Mutations in a minibinder against a barstar domain protein

The target is a barstar (barnase inhibitor) domain-containing protein from Streptomyces.

Target sequence: MESEVVTTKESWIPIKPWLHVVGPDAQMPTKSLLAQPGLTFTAWLIGSEMRDTDGVFQQFWDGFKLPDYFGWNFPALNDCLRDLSWIPANQYFLFIEEAHAVLHEHPEEMREFFDILSRVGAKWSYVKHPEGTEEARFQIILGCSKERLSNMTEILQD

Starting binder sequence: MVEEKLRRVAGFRGEDFERLVEDIEEVLDELEREFGDDPEWEEVQRKLSSLLIIAQINTLPAIIPVDQIRKKGEEALEWYRRKKRE

Modelled complex:
């Protein structure tokens, strides 16, 4: 039984080891659960500026310093996020503020987008890179308003 | 005291993320007590909470978004000063 006496202020929801949904009053679990030794890179994207695909690609272009060969489409985004060789780091964090606004009125594109993110996180968690690269992780944190947590969780499950 | 903490956030130079975390946590608590019923608080709270998460992530060696941190702090400081004059 999970009838916690804790108020509803603690709203950190792990969907997958690399994919988390958080409310405005969430407290991060212990830093050791998310942090890895070495250099960390963090991209801080604004979901309210990602309401259509142009906004999505612009935010990633700016936040991940995407290379000039980026094709400005979902397959290209997927390829770039699985590479990241132009940002050498041991760990990557993607924080999307206001994630409930991302592609809100475009449900098919929204599902494709979040599916890409989930698969990118999985790739970095399970597959070693060539050339003796060390294990790296790609962590995704999706911030949303308290009233949108349930809906965001449904979207991300399956 | 809230204003002093917000000035430190707005003046953040990419050092001492532990202090940054402490300042934001205290500001969030104090502002909720004072302005929790204010219709503008929820948006400010979301912005400061996003900043807290970013600050917590970067308490280890990191490539950090110092300018975004300062901007969020400046916005919160300006909001606080305006509310205190009303």

All structures and binding effects described here are computed predictions, and none was measured experimentally.

What do S49->M in the binder's third helix and L60->Q in the following loop do together? Predicted binding is much stronger. The serine hydrogen bonds to the backbone of target P24, whereas methionine lies against P24 and D25. L60 touches target A35, but the glutamine has no lasting partner. Nearby, binder N58 and the backbone of binder I63 gain hydrogen bonds to target T42. A better seated loop may explain the gain, though neither mutation can be credited alone. This design becomes the parent.

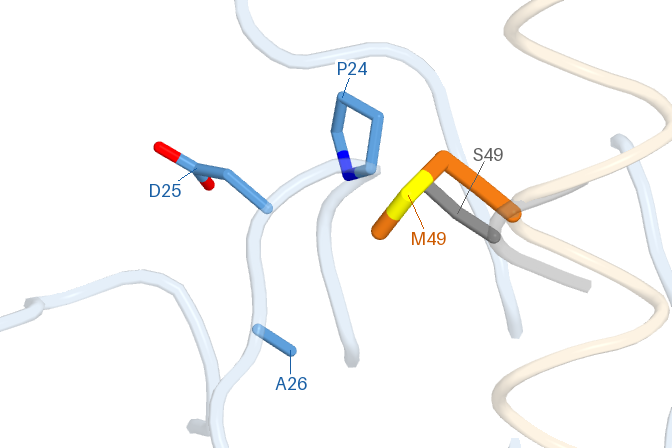
S49->M near target P24, D25 and A26, with the old side chain in gray, the new one in orange and target residues in blue. The close-ups each come from a single predicted structure, whose polar contacts are dashed; some don't hold up in repeat predictions, and the text doesn't count them.

How does the parent respond to V21->W in the second helix and N58->Y in the loop after the third? Computed binding goes down sharply. Position 21 has no steady contact with the target in either form. Tyrosine leans on target T42 without the hydrogen bond that asparagine makes, and the backbone bond between binder I63 and T42 disappears. The ring may crowd the loop, or the tryptophan may disturb the binder's own fold. Neither is kept.

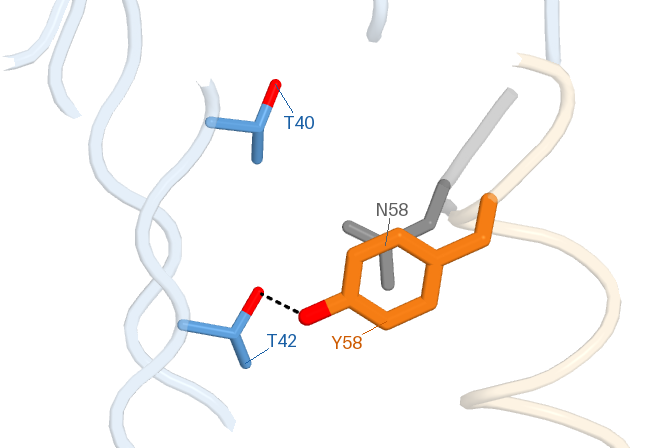
N58->Y beside target T40 and T42.

What about I54->T in the third helix with I69->V in the fourth? This design is expected to be a much weaker binder, so the parent stays. Threonine still reaches target W44 and F95, but it offers those aromatic rings a smaller, more polar surface than isoleucine does. Valine loses the faint contact that I69 has with target W44. Poorer hydrophobic packing is a plausible cause, with each mutation's share unknown.

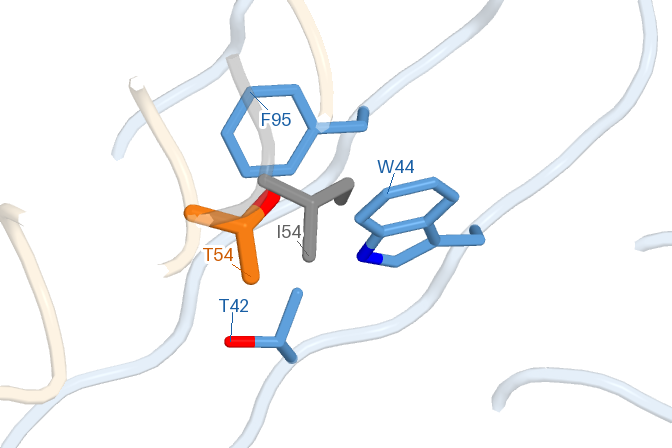
I54->T with target T42, W44 and F95.

Does I64->V, in the loop leading to the fourth helix, make a difference alone? The predicted effect is large and positive, and V64 is carried forward. Both side chains only graze target T42, and valine is simply a carbon shorter. The contacts do not explain the gain.

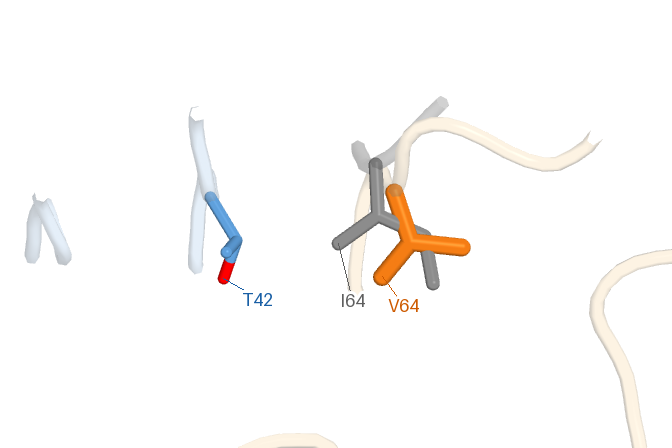
I64->V next to target T42.

What happens when the third helix takes M49->S and I53->M? Computed binding goes up, and this design is the new parent. I53 touches target F95, while the longer, flexible methionine reaches a hydrophobic cluster of target W12, V22, F95 and I141. The restored serine regains its hydrogen bond to the backbone of target P24, and binder Q56 adds one to the backbone of target A26. Fuller packing and these polar contacts may both contribute.

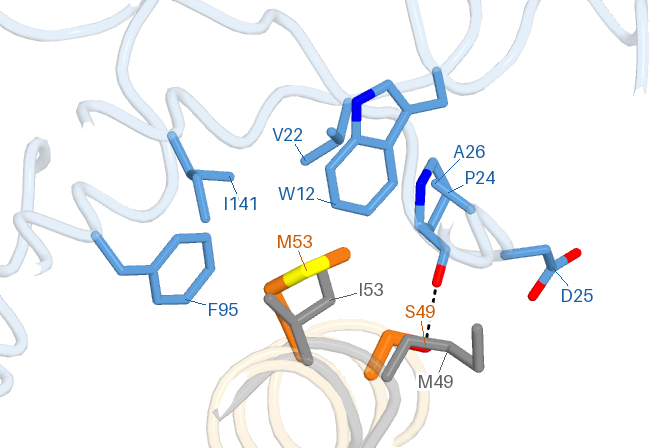
I53->M and M49->S among target W12, V22, P24, F95 and I141.

How do R46->K and L51->Y, both in the third helix, compare with this parent? Predicted binding is far weaker, and both are dropped. Arginine forms salt bridges with target E97 and E98. Lysine keeps the positive charge but makes neither bridge, only brushing target P24. Tyrosine, despite its size, has less contact with target W44 than leucine has. Either loss could account for the result.

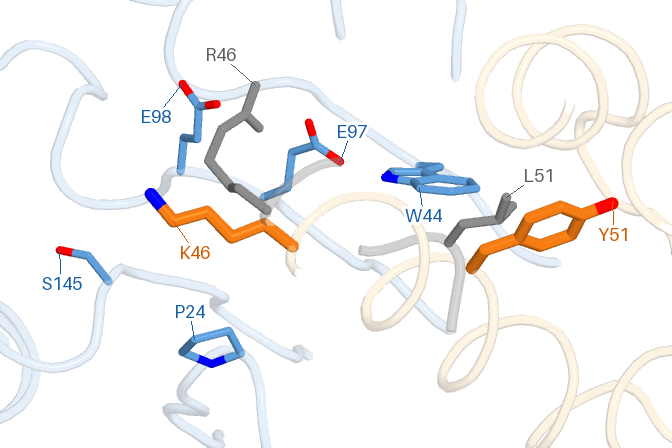
R46->K and L51->Y with target P24, W44, E97 and E98.

What does Q68->K in the fourth helix do by itself? Computed binding is essentially unchanged, and the parent keeps Q68. Like glutamine, lysine lies along target W44 and hydrogen bonds to its backbone. A long side chain ending in a hydrogen bond donor seems to serve here, with or without a charge.

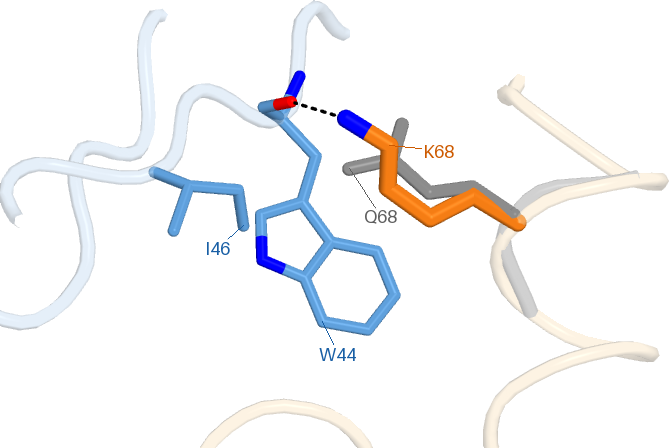
Q68->K beside target W44 and I46.

What follows from pairing R46->H with I57->F in the third helix? The predicted effect is strongly negative, so neither is retained. Histidine, shorter and mostly uncharged, sits against target P24, G143 and C144 in place of arginine's bridges to E97 and E98. Phenylalanine keeps the contacts of I57 with target L34, F93 and I141 and adds M28. Binder S50 and Q56 lose their hydrogen bonds to target E97 and A26, respectively. The polar losses may outweigh the added packing, although the ring could also fit poorly.

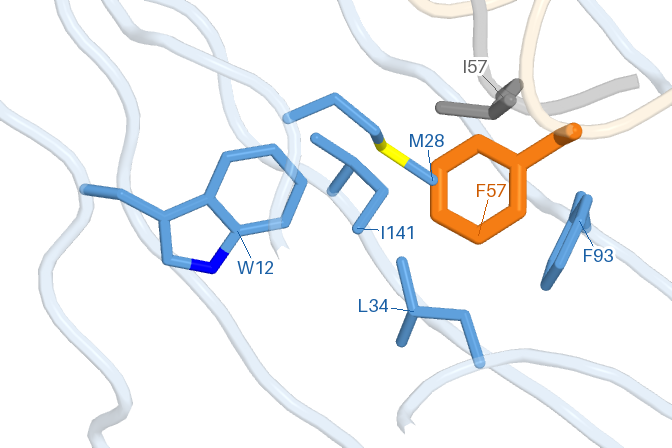
I57->F among target M28, L34, F93 and I141.

What if L51->A in the third helix accompanies Q68->K in the fourth? Computed binding goes down a long way, and the parent stands. K68 again preserves the contacts with target W44, but alanine scarcely reaches that residue. The binder shifts on the target, and its S50 loses hold of target E97. Since Q68->K alone is neutral, the shortened side chain at 51 is the likely cause.

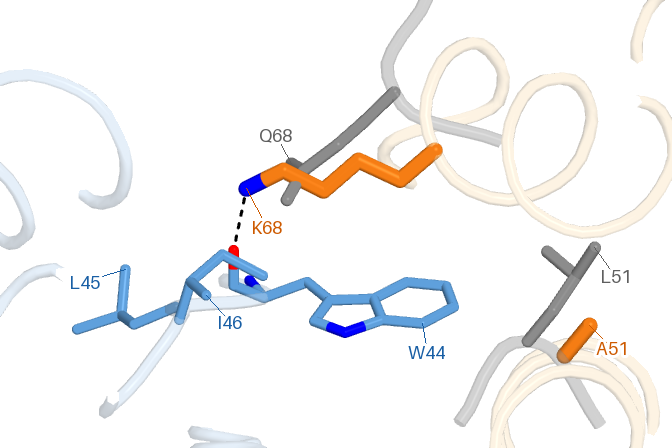
Q68->K and L51->A around target W44, L45 and I46.

And if Q68->K is paired with the loop mutation N58->G? Predicted binding stays about level, and the pair is not adopted. Lysine holds target W44 as before, while glycine gives up the hydrogen bond to target T42. Elsewhere, binder S49 lets go of target P24, and binder E42 picks up target P24, S145 and K146. The N58 hydrogen bond appears dispensable, at least with these other contacts available.

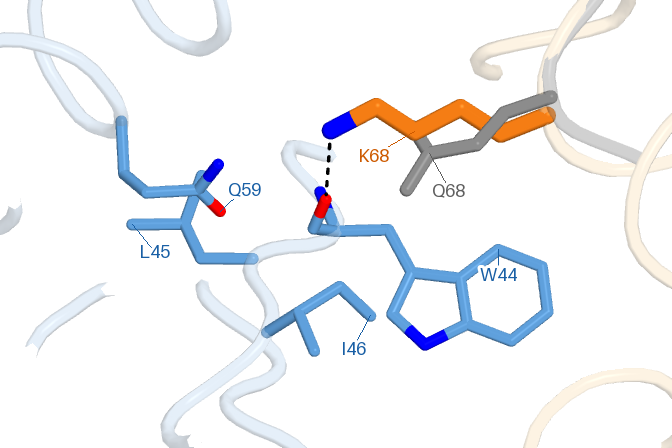
Q68->K with target W44, L45, I46 and Q59.

How does a design with M53->F in the third helix and P61->F in the next loop fare? It is expected to be a far weaker binder and is set aside. F53 still touches target I141, but exchanges W12, V22 and F95 for M28 and L33, suggesting that a rigid ring cannot follow methionine into the same space. F61 retains the backbone hydrogen bond with target T40 but lacks proline's contacts with target G38 and L39. Binder R46 also loses its bridge to target E97.

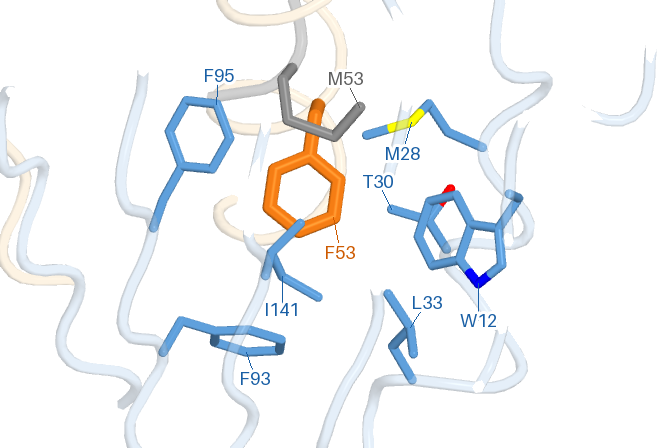
M53->F amid target W12, M28, L33, F95 and I141.

What comes of S49->A and L51->K in the third helix? The predicted effect is heavily negative, and the parent is unchanged. The binder cannot be placed reliably on the target, so its new contacts are unknown. Alanine lacks the hydroxyl that serine can offer the backbone of target P24, and lysine puts a charge where leucine meets target W44. Both are possible reasons, inferred from chemistry.

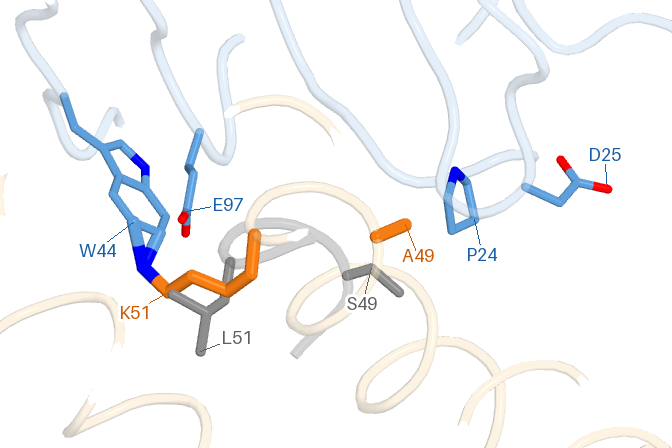
S49->A and L51->K with target P24, D25, W44 and E97.

What is the effect of Q56->R in the third helix together with A62->D in the adjoining loop? Predicted binding is much weaker, and neither carries forward. Glutamine hydrogen bonds to the backbone of target A26 and M28, while arginine rests against target T30 instead. Aspartate makes closer contact than alanine with target L39 and T40, including a hydrogen bond. However, binder S50, I57 and P61 lose contact with target F95, I141 and G38, respectively, so the charged pair may unsettle the surrounding fit.

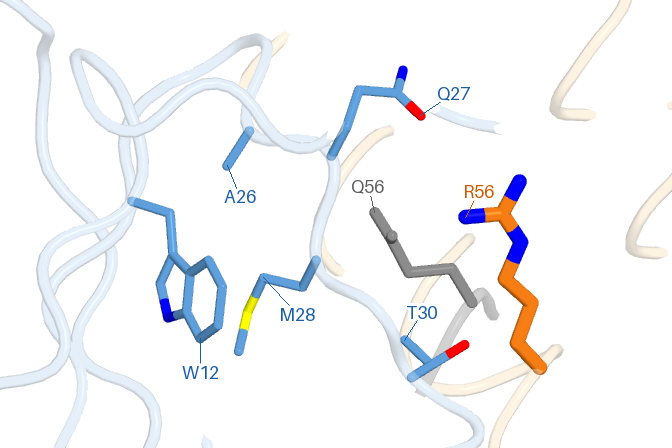
Q56->R near target A26, Q27, M28 and T30.

How do the neighboring third-helix mutations S50->Y and L51->I behave? Computed binding goes down, and the parent remains. Isoleucine maintains leucine's contact with target W44. Tyrosine touches target W44, F95 and E97 as serine does and extends to G143, but the hydrogen bond to E97 is gone. So are the salt bridges from binder R46 to target E97 and E98, which suggests that bulk at 50 interferes with this polar network.

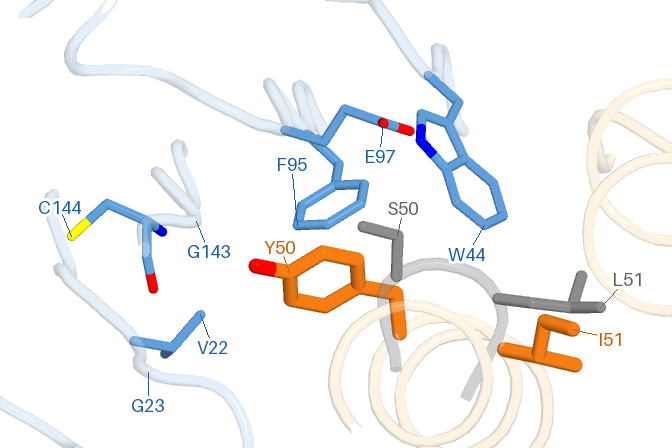
S50->Y and L51->I beside target W44, F95, E97 and G143.

What about S50->F and I54->Y, a turn apart on that helix? The predicted effect is large and negative, and both are discarded. Phenylalanine spreads beyond serine's partners to target V22, I96, I141 and G143, but cannot hydrogen bond to E97. Tyrosine keeps the contacts of I54 with target W44 and F95 and bonds to T42. The binder moves, and its R46 loses the bridge to target E97. The rings may be too large for the parent's fit, even though they touch more of the target.

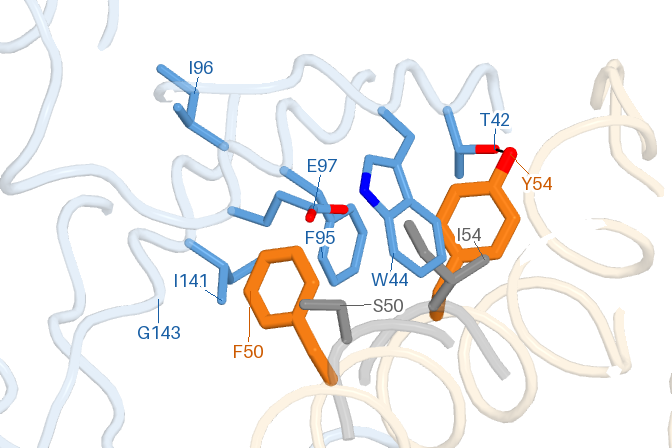
S50->F and I54->Y with target T42, W44, F95, E97 and I141.

What happens when two loop prolines become acidic, through P39->E and P61->D? This design is expected to be a weaker binder, so the prolines stay. Position 39 has no lasting target contact before or after. Aspartate only skims target G38, L39 and T40, losing proline's packing and its backbone hydrogen bond with T40. Proline's rigid ring may help shape this loop, although an indirect effect from position 39 is possible.

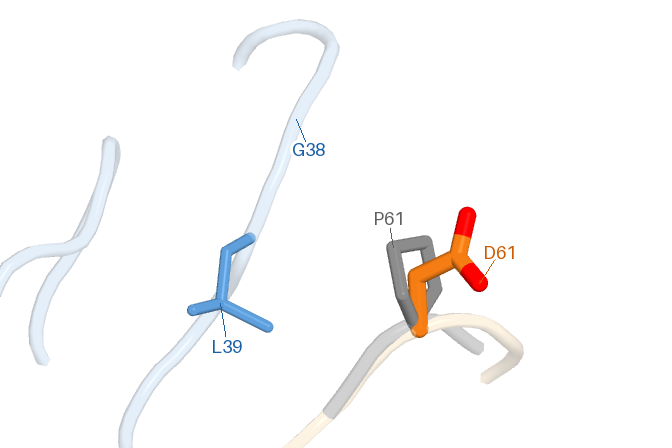
P61->D next to target G38 and L39.

Where do R46->E and I54->L, both in the third helix, leave the design? Predicted binding is far weaker, and the parent is retained. Glutamate carries the same charge as target E97 and E98, and in place of arginine's salt bridges it contacts target P24 and C144. Leucine preserves the contacts with target W44 and F95 and adds T42. Charge reversal is the more obvious suspect, but this pair does not isolate it.

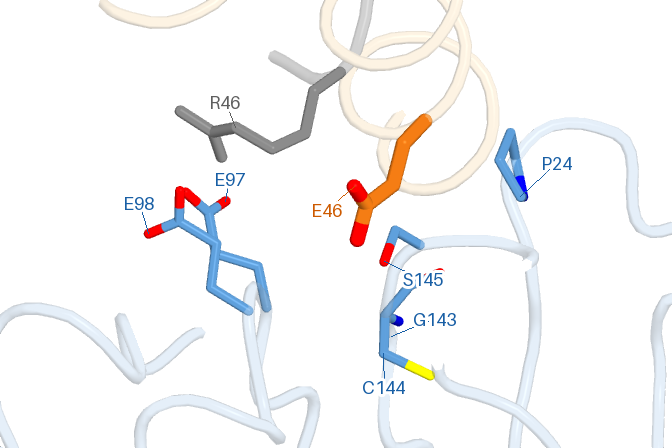
R46->E with target P24, E97, E98 and C144.

What does L51->A in the third helix do alone? Computed binding goes down steeply, and leucine stays. Alanine has no steady contact with target W44. The disturbance also spreads, as binder R46 loses its bridge to target E97 and binder S50 its packing there. This mutation is enough for a large predicted loss without Q68->K, perhaps because leucine braces the helix against the tryptophan.

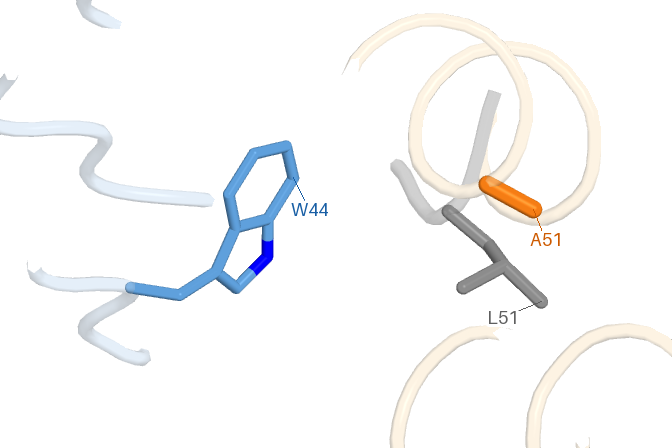
L51->A beside target W44.

Which design ranks best overall? It is the parent carrying I53->M, L60->Q and I64->V, with position 49 back at serine. Its predicted binding is much stronger than that of the starting design, and its interface is modelled with confidence.

Best binder sequence: MVEEKLRRVAGFRGEDFERLVEDIEEVLDELEREFGDDPEWEEVQRKLSSLLMIAQINTQPAIVPVDQIRKKGEEALEWYRRKKRE

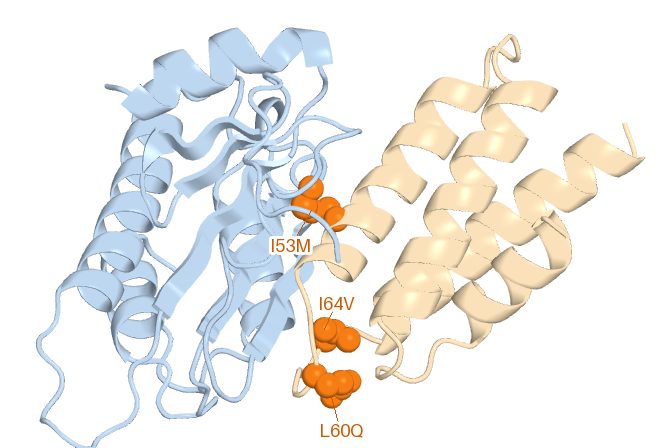
The whole final complex, with the target in pale blue, the binder in pale orange and side chains that differ from the start as orange spheres.

What does this target want from a binder? The predictions favor a third helix that lays aliphatic side chains across the target's hydrophobic strands. Binder L51 meets target W44, binder I54 spans target W44 and F95, and binder I57 meets target L34, F93 and I141, while a flexible M53 reaches target W12, V22, F95 and I141. The evidence is clearest for L51, since the others change only in pairs.

Around that core, the predictions favor binder R46 facing the target's acidic E97 and E98, a small hydrogen bonding S50 beside it, and binder Q56 within reach of the target backbone at A26 and M28. In the binder's loop, they favor P61 and I63 pairing backbone to backbone with target T40 and T42, and valine over isoleucine at 64. Binder position 68 accepts glutamine or lysine, and 58 tolerates glycine alongside that lysine.

The predictions argue most directly against trimming L51 to alanine. Less directly, they disfavor replacing binder R46 or P61, making position 54 more polar, or putting aromatic rings at 50, 51, 53, 54, 57 or 58, even where those rings add contacts.